A phenylalanine on one of the target's helices marks the middle of this binding site, with an arginine and a glutamine on a neighboring helix and the tail of the chain off to one side. The target is a DUF732 domain-containing protein from Geodermatophilus sabuli, possibly just one domain of it, and the binder is a nanobody. Every complex here is a model, and every binding outcome a prediction drawn from it, not a measurement.

The target: MPIPAPGQTEAEARDEAYLRILAQRPNLSTDATRLFDLADVTCRGFVTGGTGEDVAADLLDRGLSGADASFVAALATYAYCPLFFEDVVYL

The starting nanobody: QVQLVESGGGLVQPRGSLRLSCAASGFTSSIIYMSWYRQAPGKEREMVSTIFSDGGFTNYSDSVKGRFTISRDNAKNTVYLHMNSLKPEDTAVYYCNAGLWQTSPWGQGTQVTVSS

Here is the predicted structure of the unmutated complex.
């Protein structure tokens, strides 16, 4: 669980960590809106009954490499929809 | 503060093996993942392998799949990169990176040189 800075909510701390971590990967977009959309695609994919393979395919369709798609899915589930972390497929 | 210390680099013959270690200390929150990156002279740093602390999720770049293995020893807070079938193209400084909720620290790096 993230530890918020003074004046920061837990949700804001989580969002900052998500963006900071993804910014270290050189082939990912640095646009926060796009990066949050990837988390939304991941978590909505699982919530609506998709498999790890379905979610991986959606991320690949958005132009991610296999390594980045699986990392984004792992981080997004870990941060935002942890019940689905074990469903993430390795690519 | 969080510190990552890499070790195990060196000079090795082609098709040889090395084991890199990254020991983590000084953290106050859970480590989410640990990664190995590498940077050859004049090139951008690239991801090599990642391991998440929960569930054992691992991934690898295409250039190292089947040759490198990442593993962890949670009791020692240490991550290993077992490198087999080494090629001259693997020559680089290898960096350890950790993801925590508050920070994403890097180690100072360890040189791996595969003779040509």
């Amino acid at each position: 669980m993230p530890i918020p800075a003074p004046g920061q909510t837990e949700a804001e701390a989580r969002d900052e960590a998500y963006l900071r971590i993804l910014a270290q990967r050189p082939n990912l977009s640095t646009d926060a809106t796009r990066l949050f959309d990837l988390a939304d695609v991941t978590c909505r994919g699982f919530v609506t009954g998709g498999t790890g393979e379905d979610v991986a395919a959606d991320l690949l369709d958005r132009g991610l490499s296999g390594a980045d798609a699986s990392f984004v899915a792992a981080l997004a589930t870990y941060a935002y929809c942890p019940l689905f972390f074990e469903d993430v497929v390795y690519l | 503060q969080v510190q990552l210390v890499e070790s195990g680099g060196g000079l090795v013959q082609p098709r040889g093996s090395l084991r890199l270690s990254c020991a983590a200390s000084g953290f106050t929150s859970s480590i989410i993942y640990m990664s190995w990156y590498r940077q050859a002279p004049g090139k951008e740093r690239e991801m090599v392998s990642t391991i998440f602390s929960d569930g054992g999720f691992t991934n690898y770049s295409d250039s190292v799949k089947g040759r490198f293995t990442i593993s962890r020893d949670n009791a020692k807070n240490t991550v290993y990169l077992h490198m087999n079938s080494l090629k001259p193209e693997d020559t680089a400084v290898y960096y350890c990176n950790a993801g925590l909720w508050q920070t994403s620290p890097w180690g100072q790096g360890t040189q791996v040189t595969v003779s040509s």

Numbering runs sequentially along each chain, without an antibody scheme. That central residue is the target's Phe71, and the nanobody meets it with Tyr33 from its first binding loop, CDR1, and Thr50 and Phe52 from CDR2. In CDR3, Trp101 lies against the target's N-terminus and helices, while Ser104 hydrogen-bonds to the target's Arg20 and Gln24.

Mutations are always in the nanobody, and the residues they contact belong to the target. Each candidate is built on and compared with the reference, the best design so far.

## Candidate 1

We begin with Ile32 to Tyr in CDR1, Asp54 to Ser and Thr58 to Tyr in CDR2, and Asn97 to Gln in CDR3. The calculation strongly disfavors them. Ile32 and Asp54 both rest on Tyr78 in the reference, while the other two hardly reach the target. The candidate has no reliable pose, so we cannot locate the trouble.

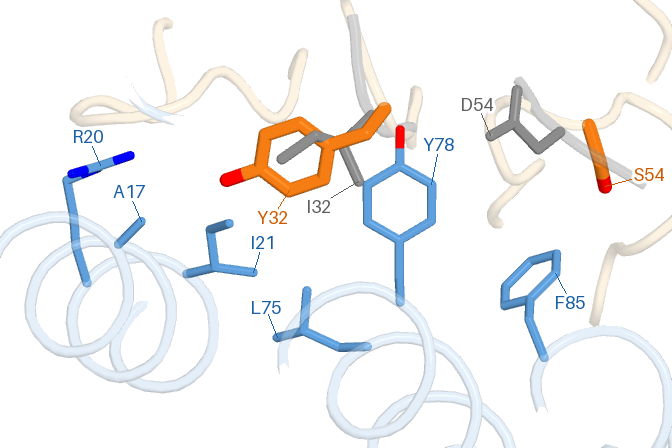
Ile32 to Tyr and Asp54 to Ser, overlaid on the earlier pose near Tyr78 and Phe85, with old side chains gray, new ones orange and target residues blue. Dashes in these pictures mark polar contacts in a single prediction; the text goes by what most predictions agree on, which may be fewer bonds.

## Candidate 2

Ile32 to Leu, alone, is expected to reduce affinity sharply. Leucine merely moves a branch of the side chain that meets Tyr78, yet the model no longer settles on a binding arrangement. No contact explains so large an effect.

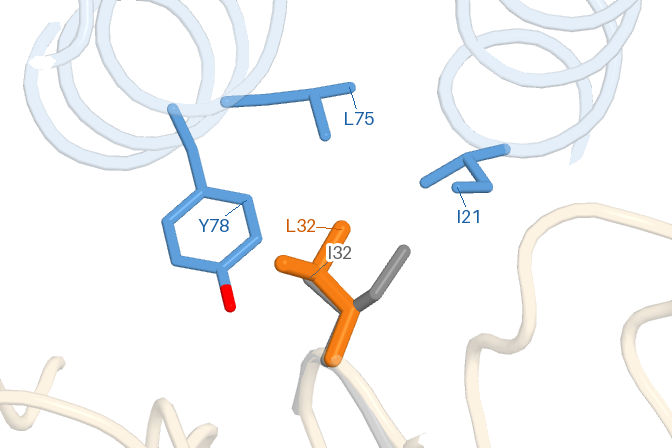
Ile32 to Leu near the target's Ile21, Leu75 and Tyr78.

## Candidate 3

Now Ile32 to Leu comes with Tyr33 to Phe and, in CDR3, Gly99 to Glu and Thr103 to Asp. The modelled interface improves. Leu32 keeps Tyr78, and Phe33 keeps Ile21 and Phe71 while shedding a hydroxyl, which may suit those nonpolar neighbors. Where glycine had no lasting contact, Glu99 lies against Ile21 and forms a salt bridge with Arg20. Asp103, like the threonine, only grazes Arg20.

We cannot divide the credit, but Leu32 is evidently tolerated in this company. All four mutations enter the reference.

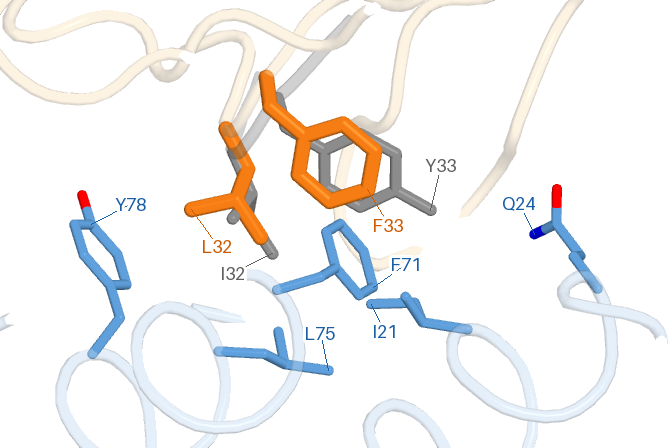
Tyr33 to Phe and Ile32 to Leu, with the target's Ile21, Phe71 and Tyr78.

## Candidate 4

With Phe52 to Tyr, Thr58 to Arg and Asp103 to Glu, the modelled interface deteriorates badly. Tyr52 keeps Ala74 and Phe85, trades Phe71 for Tyr78, and hydrogen-bonds to the backbone of Leu75. Positions 58 and 103 stay marginal. The contacts offer no clear cause, but notice that a new hydrogen bond need not mean a better design.

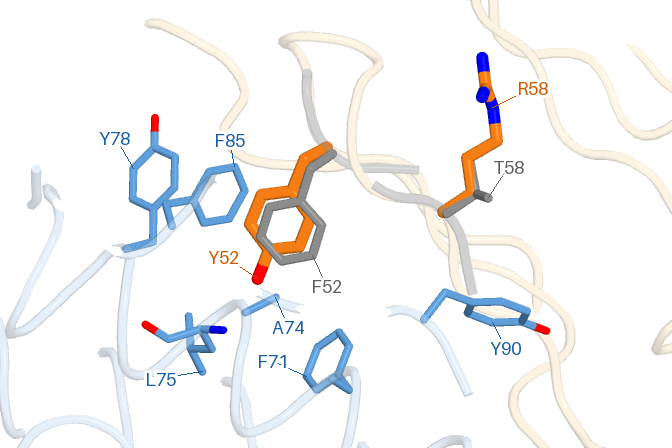
Phe52 to Tyr and Thr58 to Arg, with the target's Phe71, Leu75, Tyr78 and Tyr90.

## Candidate 5

Staying in CDR2, we have Phe52 to Trp, Phe57 to Tyr and Asn59 to Tyr. The expected loss of affinity is large. Trp52 leaves Phe71 for Leu75 and Tyr78, and Thr50 loses Phe71 too. Phe57 spans Ser70, Ala74, Val88 and Tyr90, but Tyr57 holds only Tyr90. Tyr59 loses the asparagine's hydrogen bond to the Ala67 backbone and finds no replacement. Enlarging all three may keep the loop from seating.

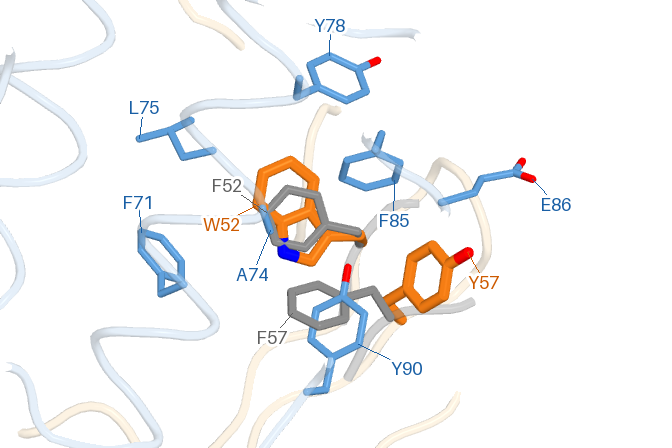
Phe57 to Tyr and Phe52 to Trp, with the target's Phe71, Ala74, Tyr78 and Tyr90.

## Candidate 6

Phe33 to Met, Thr50 to Ile and Phe57 to Tyr are heavily disfavored by the calculation. The first two alter side chains that meet Phe71, and the third alters the ring beside Tyr90. Disturbed packing is plausible, though there is no trustworthy pose to inspect.

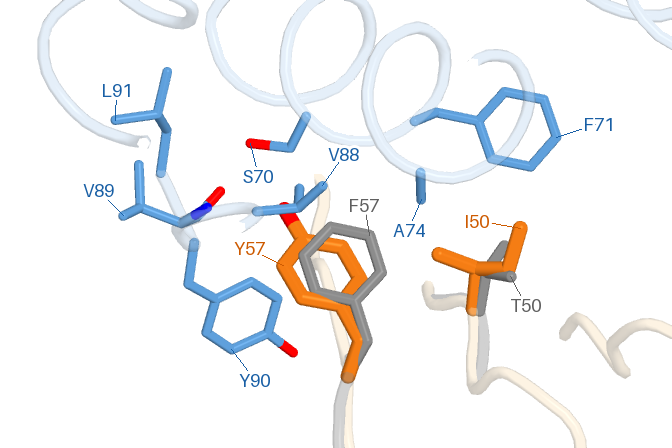
Phe57 to Tyr and Thr50 to Ile, laid onto the earlier pose near the target's Phe71 and Tyr90.

## Candidate 7

Next come Phe52 to Arg, Asp54 to Lys and, in CDR3, Leu100 to Thr. Together they are expected to enhance affinity. Arg52 gives up Phe71 and Ala74, keeps Phe85 and forms a salt bridge with Glu86. Arginine can pack with its stem while its tip makes polar contacts. Lys54 has no steady partner, although replacing an acid with a base may suit this acidic target.

Thr100 gains a backbone hydrogen bond to Arg20, and Phe33 shifts from Ile21 toward Ala74 and Leu75. The whole set becomes part of the reference.

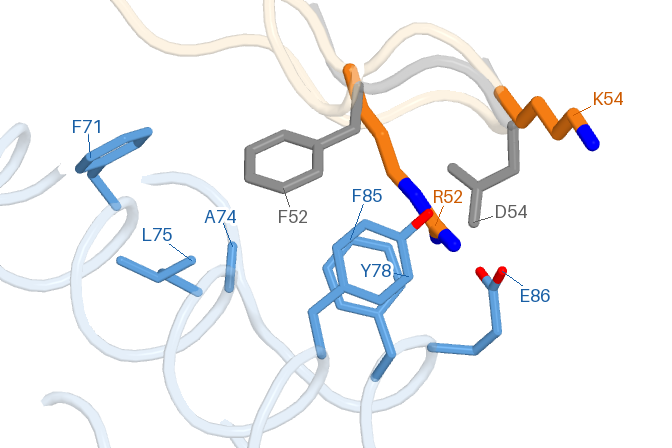
Phe52 to Arg and Asp54 to Lys, with the target's Phe71, Phe85 and Glu86.

## Candidate 8

Under Leu32 to Tyr, Phe33 to Leu and Asn97 to Ser, the modelled interface deteriorates severely. The reference has Leu32 on Tyr78, Phe33 across Phe71, Ala74, Leu75 and Tyr78, and Asn97 brushing Gln24. Leucine may cover that patch less well than a ring, but the candidate's placement is too uncertain to tell.

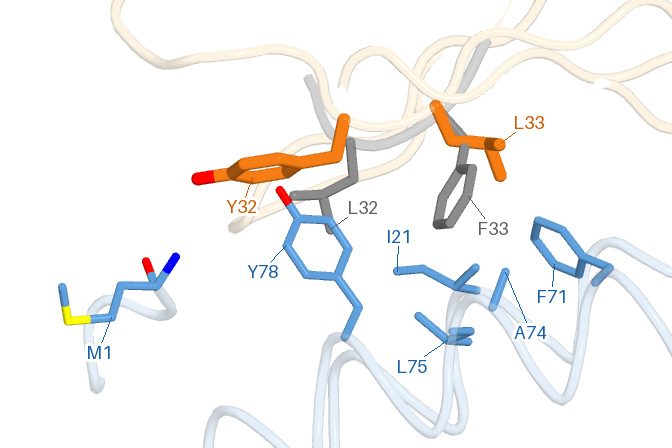
Leu32 to Tyr and Phe33 to Leu, superimposed on the earlier pose by the target's Phe71, Leu75 and Tyr78.

## Candidate 9

The calculation comes down hard against Leu32 to Phe, Gly56 to Ile, Phe57 to Asn and Asp103 to Gln. In the reference, Leu32 meets Tyr78, the backbones of Gly56 and Phe57 bond to Tyr90, and that of Asp103 bonds to Arg20. Branched isoleucine could restrict a loop where glycine bends freely, but no dependable pose emerges to test this.

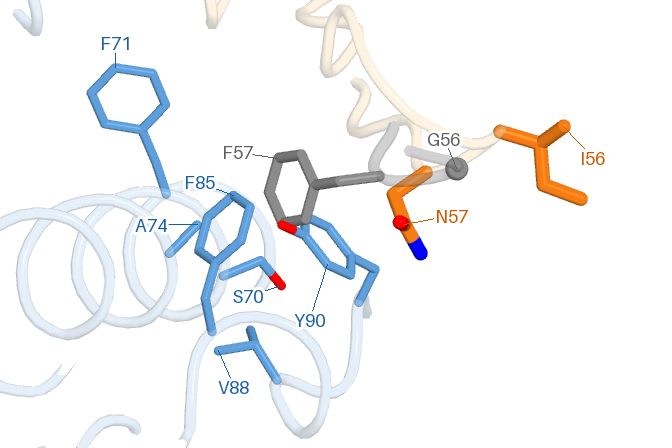
Phe57 to Asn and Gly56 to Ile near the target's Ser70, Ala74 and Tyr90.

## Candidate 10

Leu32 to Ala, Arg52 to Ile and Glu99 to Leu are expected to reduce affinity greatly. Ala32 still meets Tyr78. Ile52 lies against Tyr78 and Phe85, and Leu99 against Ile21 and Leu75, but neither can make polar bonds with its side chain, and the salt bridges to Glu86 and Arg20 disappear. The whole nanobody also shifts, so no single lost contact can be blamed.

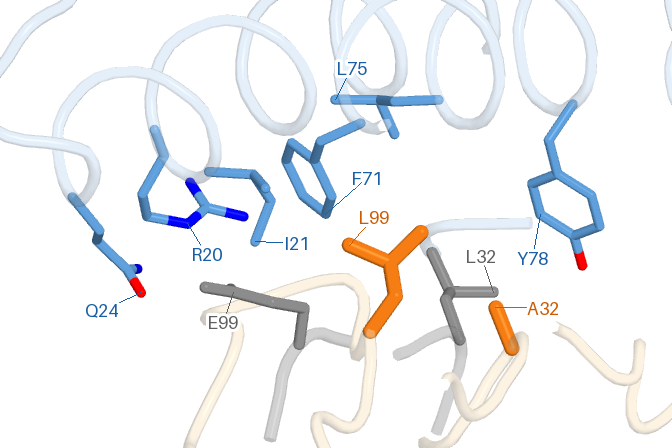
Glu99 to Leu and Leu32 to Ala, with the target's Arg20, Ile21, Leu75 and Tyr78.

## Candidate 11

Here Phe57 to Trp joins Gln102 to Leu, Asp103 to Gly and Ser104 to Gly in CDR3. The result is strongly disfavored by the calculation. Trp57 trades Ala74 for Ala67 and bonds to the Leu91 backbone, while Leu102 settles on Ile3. However, position 103 loses its backbone bond to Arg20, and position 104 loses both Arg20 and Gln24. Adjacent glycines may leave CDR3 too loose to hold that helix.

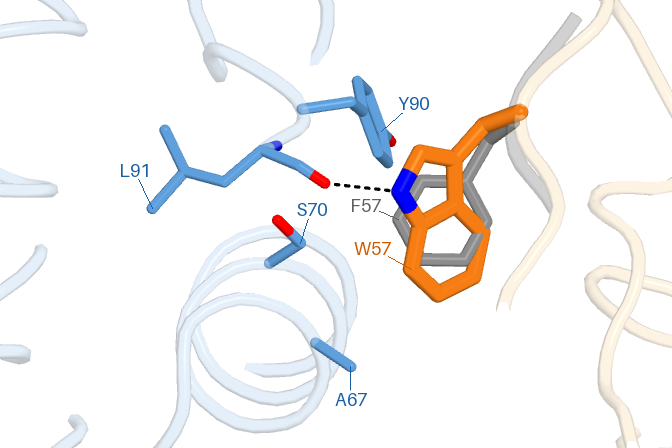
Phe57 to Trp, with the old binder laid onto the new pose, near the target's Ala67, Ser70, Tyr90 and Leu91.

## Candidate 12

For Leu32 to Phe, Phe33 to Tyr and Asp103 to Glu, expected affinity falls steeply. These put a ring beside Tyr78, return a hydroxyl to the nonpolar patch around Phe71 and lengthen the acid near Arg20. CDR1 may be crowded, though the model cannot place this binder with any certainty.

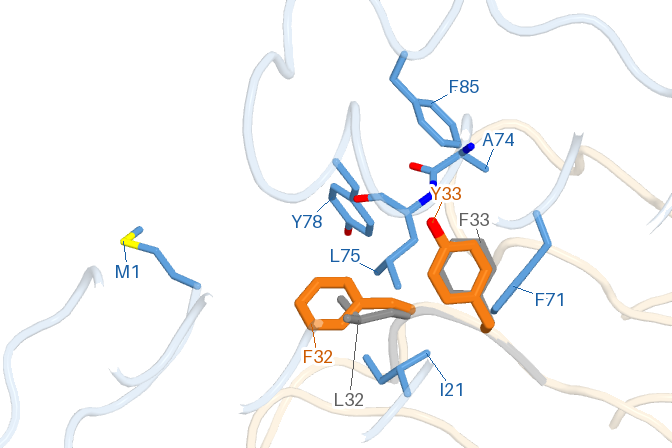
Phe33 to Tyr and Leu32 to Phe, overlaid on the earlier pose near the target's Phe71, Leu75 and Tyr78.

## Candidate 13

Back in CDR2, Arg52 to Leu, Gly56 to Met and Phe57 to Tyr make the modelled interface deteriorate sharply. Leucine cannot reproduce the arginine's pairing with Glu86, and the other mutations alter the stretch that holds Tyr90. Without a credible pose, their effects remain unresolved.

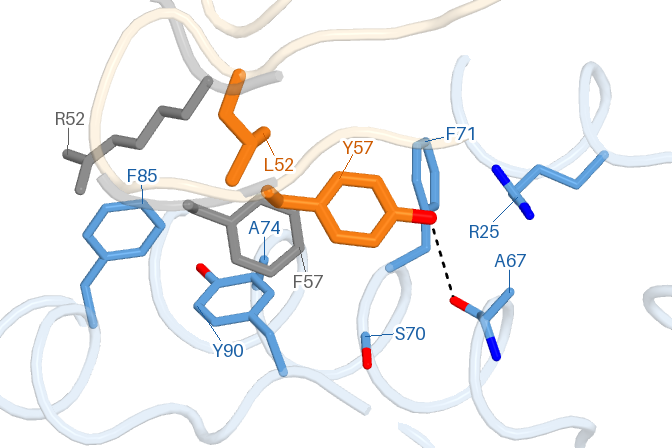
Phe57 to Tyr and Arg52 to Leu, with the target's Ala74, Phe85 and Tyr90.

## Candidate 14

A single mutation at the base of CDR3, Asn97 to Leu, is favored by the calculation. Asparagine only skims Gln24, whereas leucine packs against it, probably using the nonpolar stem of the glutamine.

Elsewhere, Arg52 now touches Tyr78 and bonds to the backbones of Ala74 and Phe85. The salt bridges from Arg52 to Glu86 and from Glu99 to Arg20 both vanish, so neither seems essential. Leu97 stays in the reference.

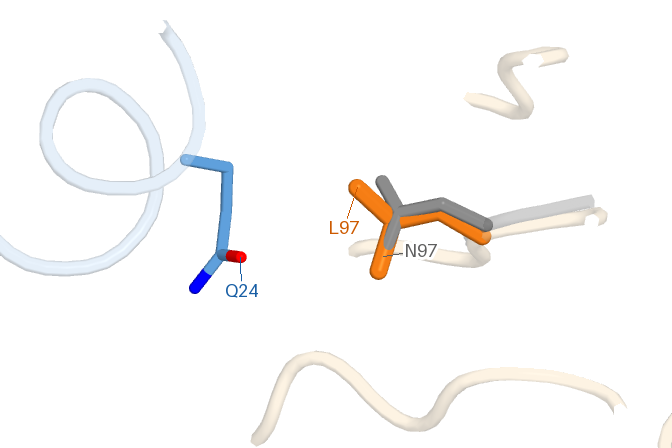
Asn97 to Leu beside the target's Gln24.

## Candidate 15

Phe33 to Leu, Arg52 to Leu and Ser104 to Val bring a large drop in expected affinity. They remove the ring on the Phe71 patch, the arginine that bonds to the target's backbone, and the hydroxyl that meets Arg20. Any of these could matter, and the model offers no convincing pose to separate them.

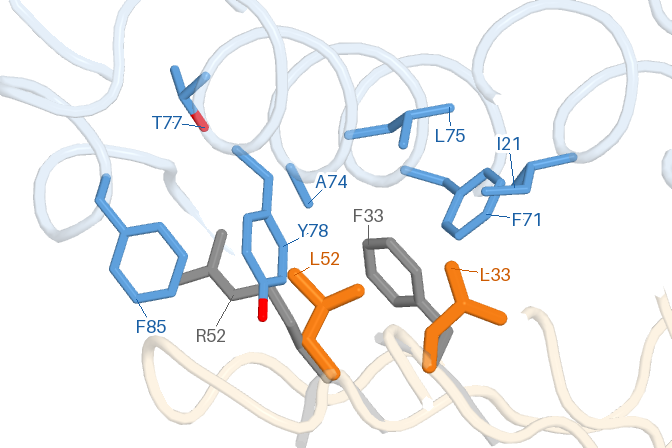
Arg52 to Leu and Phe33 to Leu, laid onto the earlier pose by the target's Phe71, Ala74 and Phe85.

## Candidate 16

Gly55 to Ile, Phe57 to Tyr, Thr58 to Val and Asn59 to Ile all fall in CDR2. The modelled interface deteriorates. Ile55 gains packing on Phe85 and Val58 remains peripheral, while Tyr57 again holds only Tyr90. Ile59 lies against Ala67, Ser70, Phe71 and Tyr90, but forfeits the asparagine's hydrogen bonds to Arg25, Ser70 and the Ala67 backbone. Packing may be a poor substitute for those bonds.

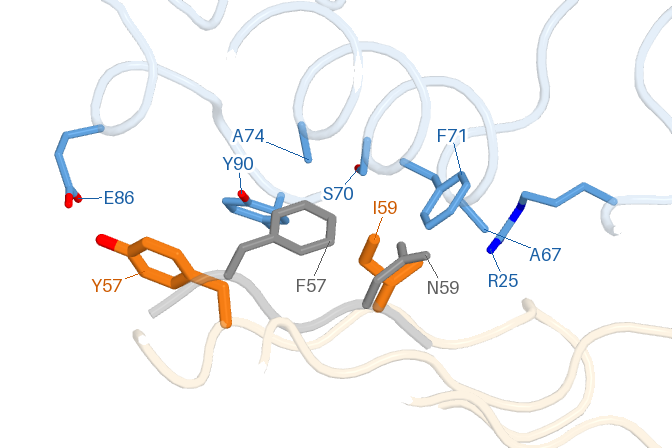
Asn59 to Ile and Phe57 to Tyr, with the target's Arg25, Ala67, Ser70 and Tyr90.

## Candidate 17

In the same loop, Gly56 to Asn, Phe57 to Thr and Asn59 to Gln are expected to enhance affinity. Positions 56 and 57 release Tyr90, and Asn56 has no regular partner. Thr57 gives up the ring's broad contacts, instead packing against the terminal Leu91 and bonding to its backbone. Gln59 preserves the amide's bonds to Arg25, Ser70 and Ala67, and also reaches Leu91.

Phe33 and Arg52 now meet Leu91 too, suggesting that the smaller residue at 57 makes room for the target's tail. We carry all three mutations forward.

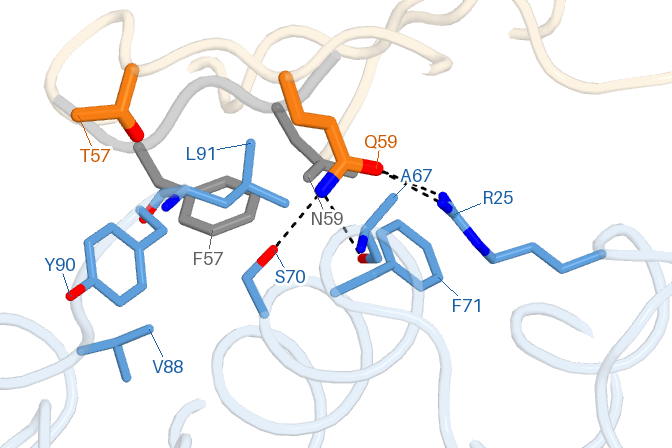
Asn59 to Gln and Phe57 to Thr, with the target's Arg25, Ser70, Tyr90 and Leu91.

## Candidate 18

Arg52 to Phe restores the starting residue, and the calculation strongly disfavors it. Arginine packs against Phe85 and Leu91 and bonds to the Leu91 backbone, whereas the ring turns to Phe71, Ala74 and Tyr90. Phe33 loses Leu91, Thr57 loses its bond there, and Thr50 loses Phe71. With only one mutation, we can assign the loss to position 52, where arginine appears to help secure the tail.

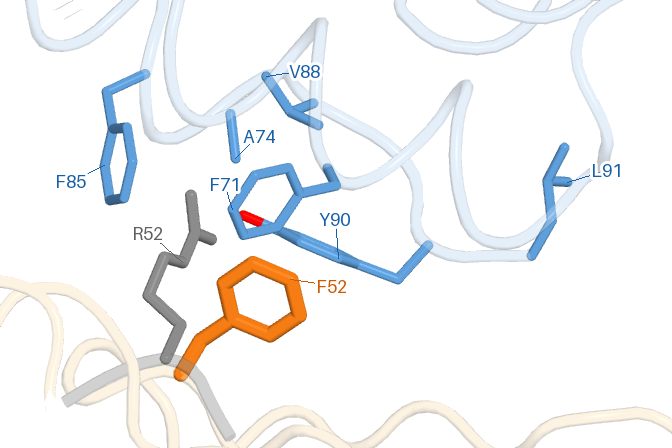
Arg52 to Phe, with the target's Phe71, Phe85, Tyr90 and Leu91.

## What this target wants

The best design overall is candidate 17, with a confidently modelled interface and a predicted affinity far above that of the start.

Its sequence: QVQLVESGGGLVQPRGSLRLSCAASGFTSSILFMSWYRQAPGKEREMVSTIRSKGNTTQYSDSVKGRFTISRDNAKNTVYLHMNSLKPEDTAVYYCLAETWQDSPWGQGTQVTVSS

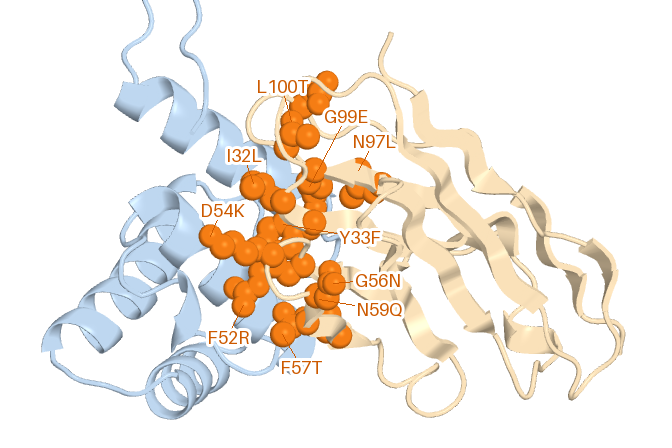
The final complex, with the target pale blue, the binder pale orange and side chains that differ from the start as orange spheres.

The predictions favor a nonpolar center, with the binder's Phe33 and Thr50 on the target's Phe71, and Leu32 on Tyr78, although Leu32 is favored only alongside other mutations. In CDR2, they favor a long, basic Arg52, a small, polar Thr57 and an amide at 59, gathered around the target's Leu91.

In CDR3, they favor nonpolar Leu97 against the target's Gln24, with Glu99 on Ile21, and Ser104 and the loop backbone bonding to Arg20. Trp101, never mutated, covers the target's N-terminus and adjoining helices. Arg52 and Leu97 have the clearest support, since each is tested alone.

The predictions argue against giving up Arg52 for a hydrophobic residue. More tentatively, because these mutations come in groups, they disfavor rings at 32, replacing Phe33, tyrosine at 57, losing the amide at 59, and glycines at 103 and 104.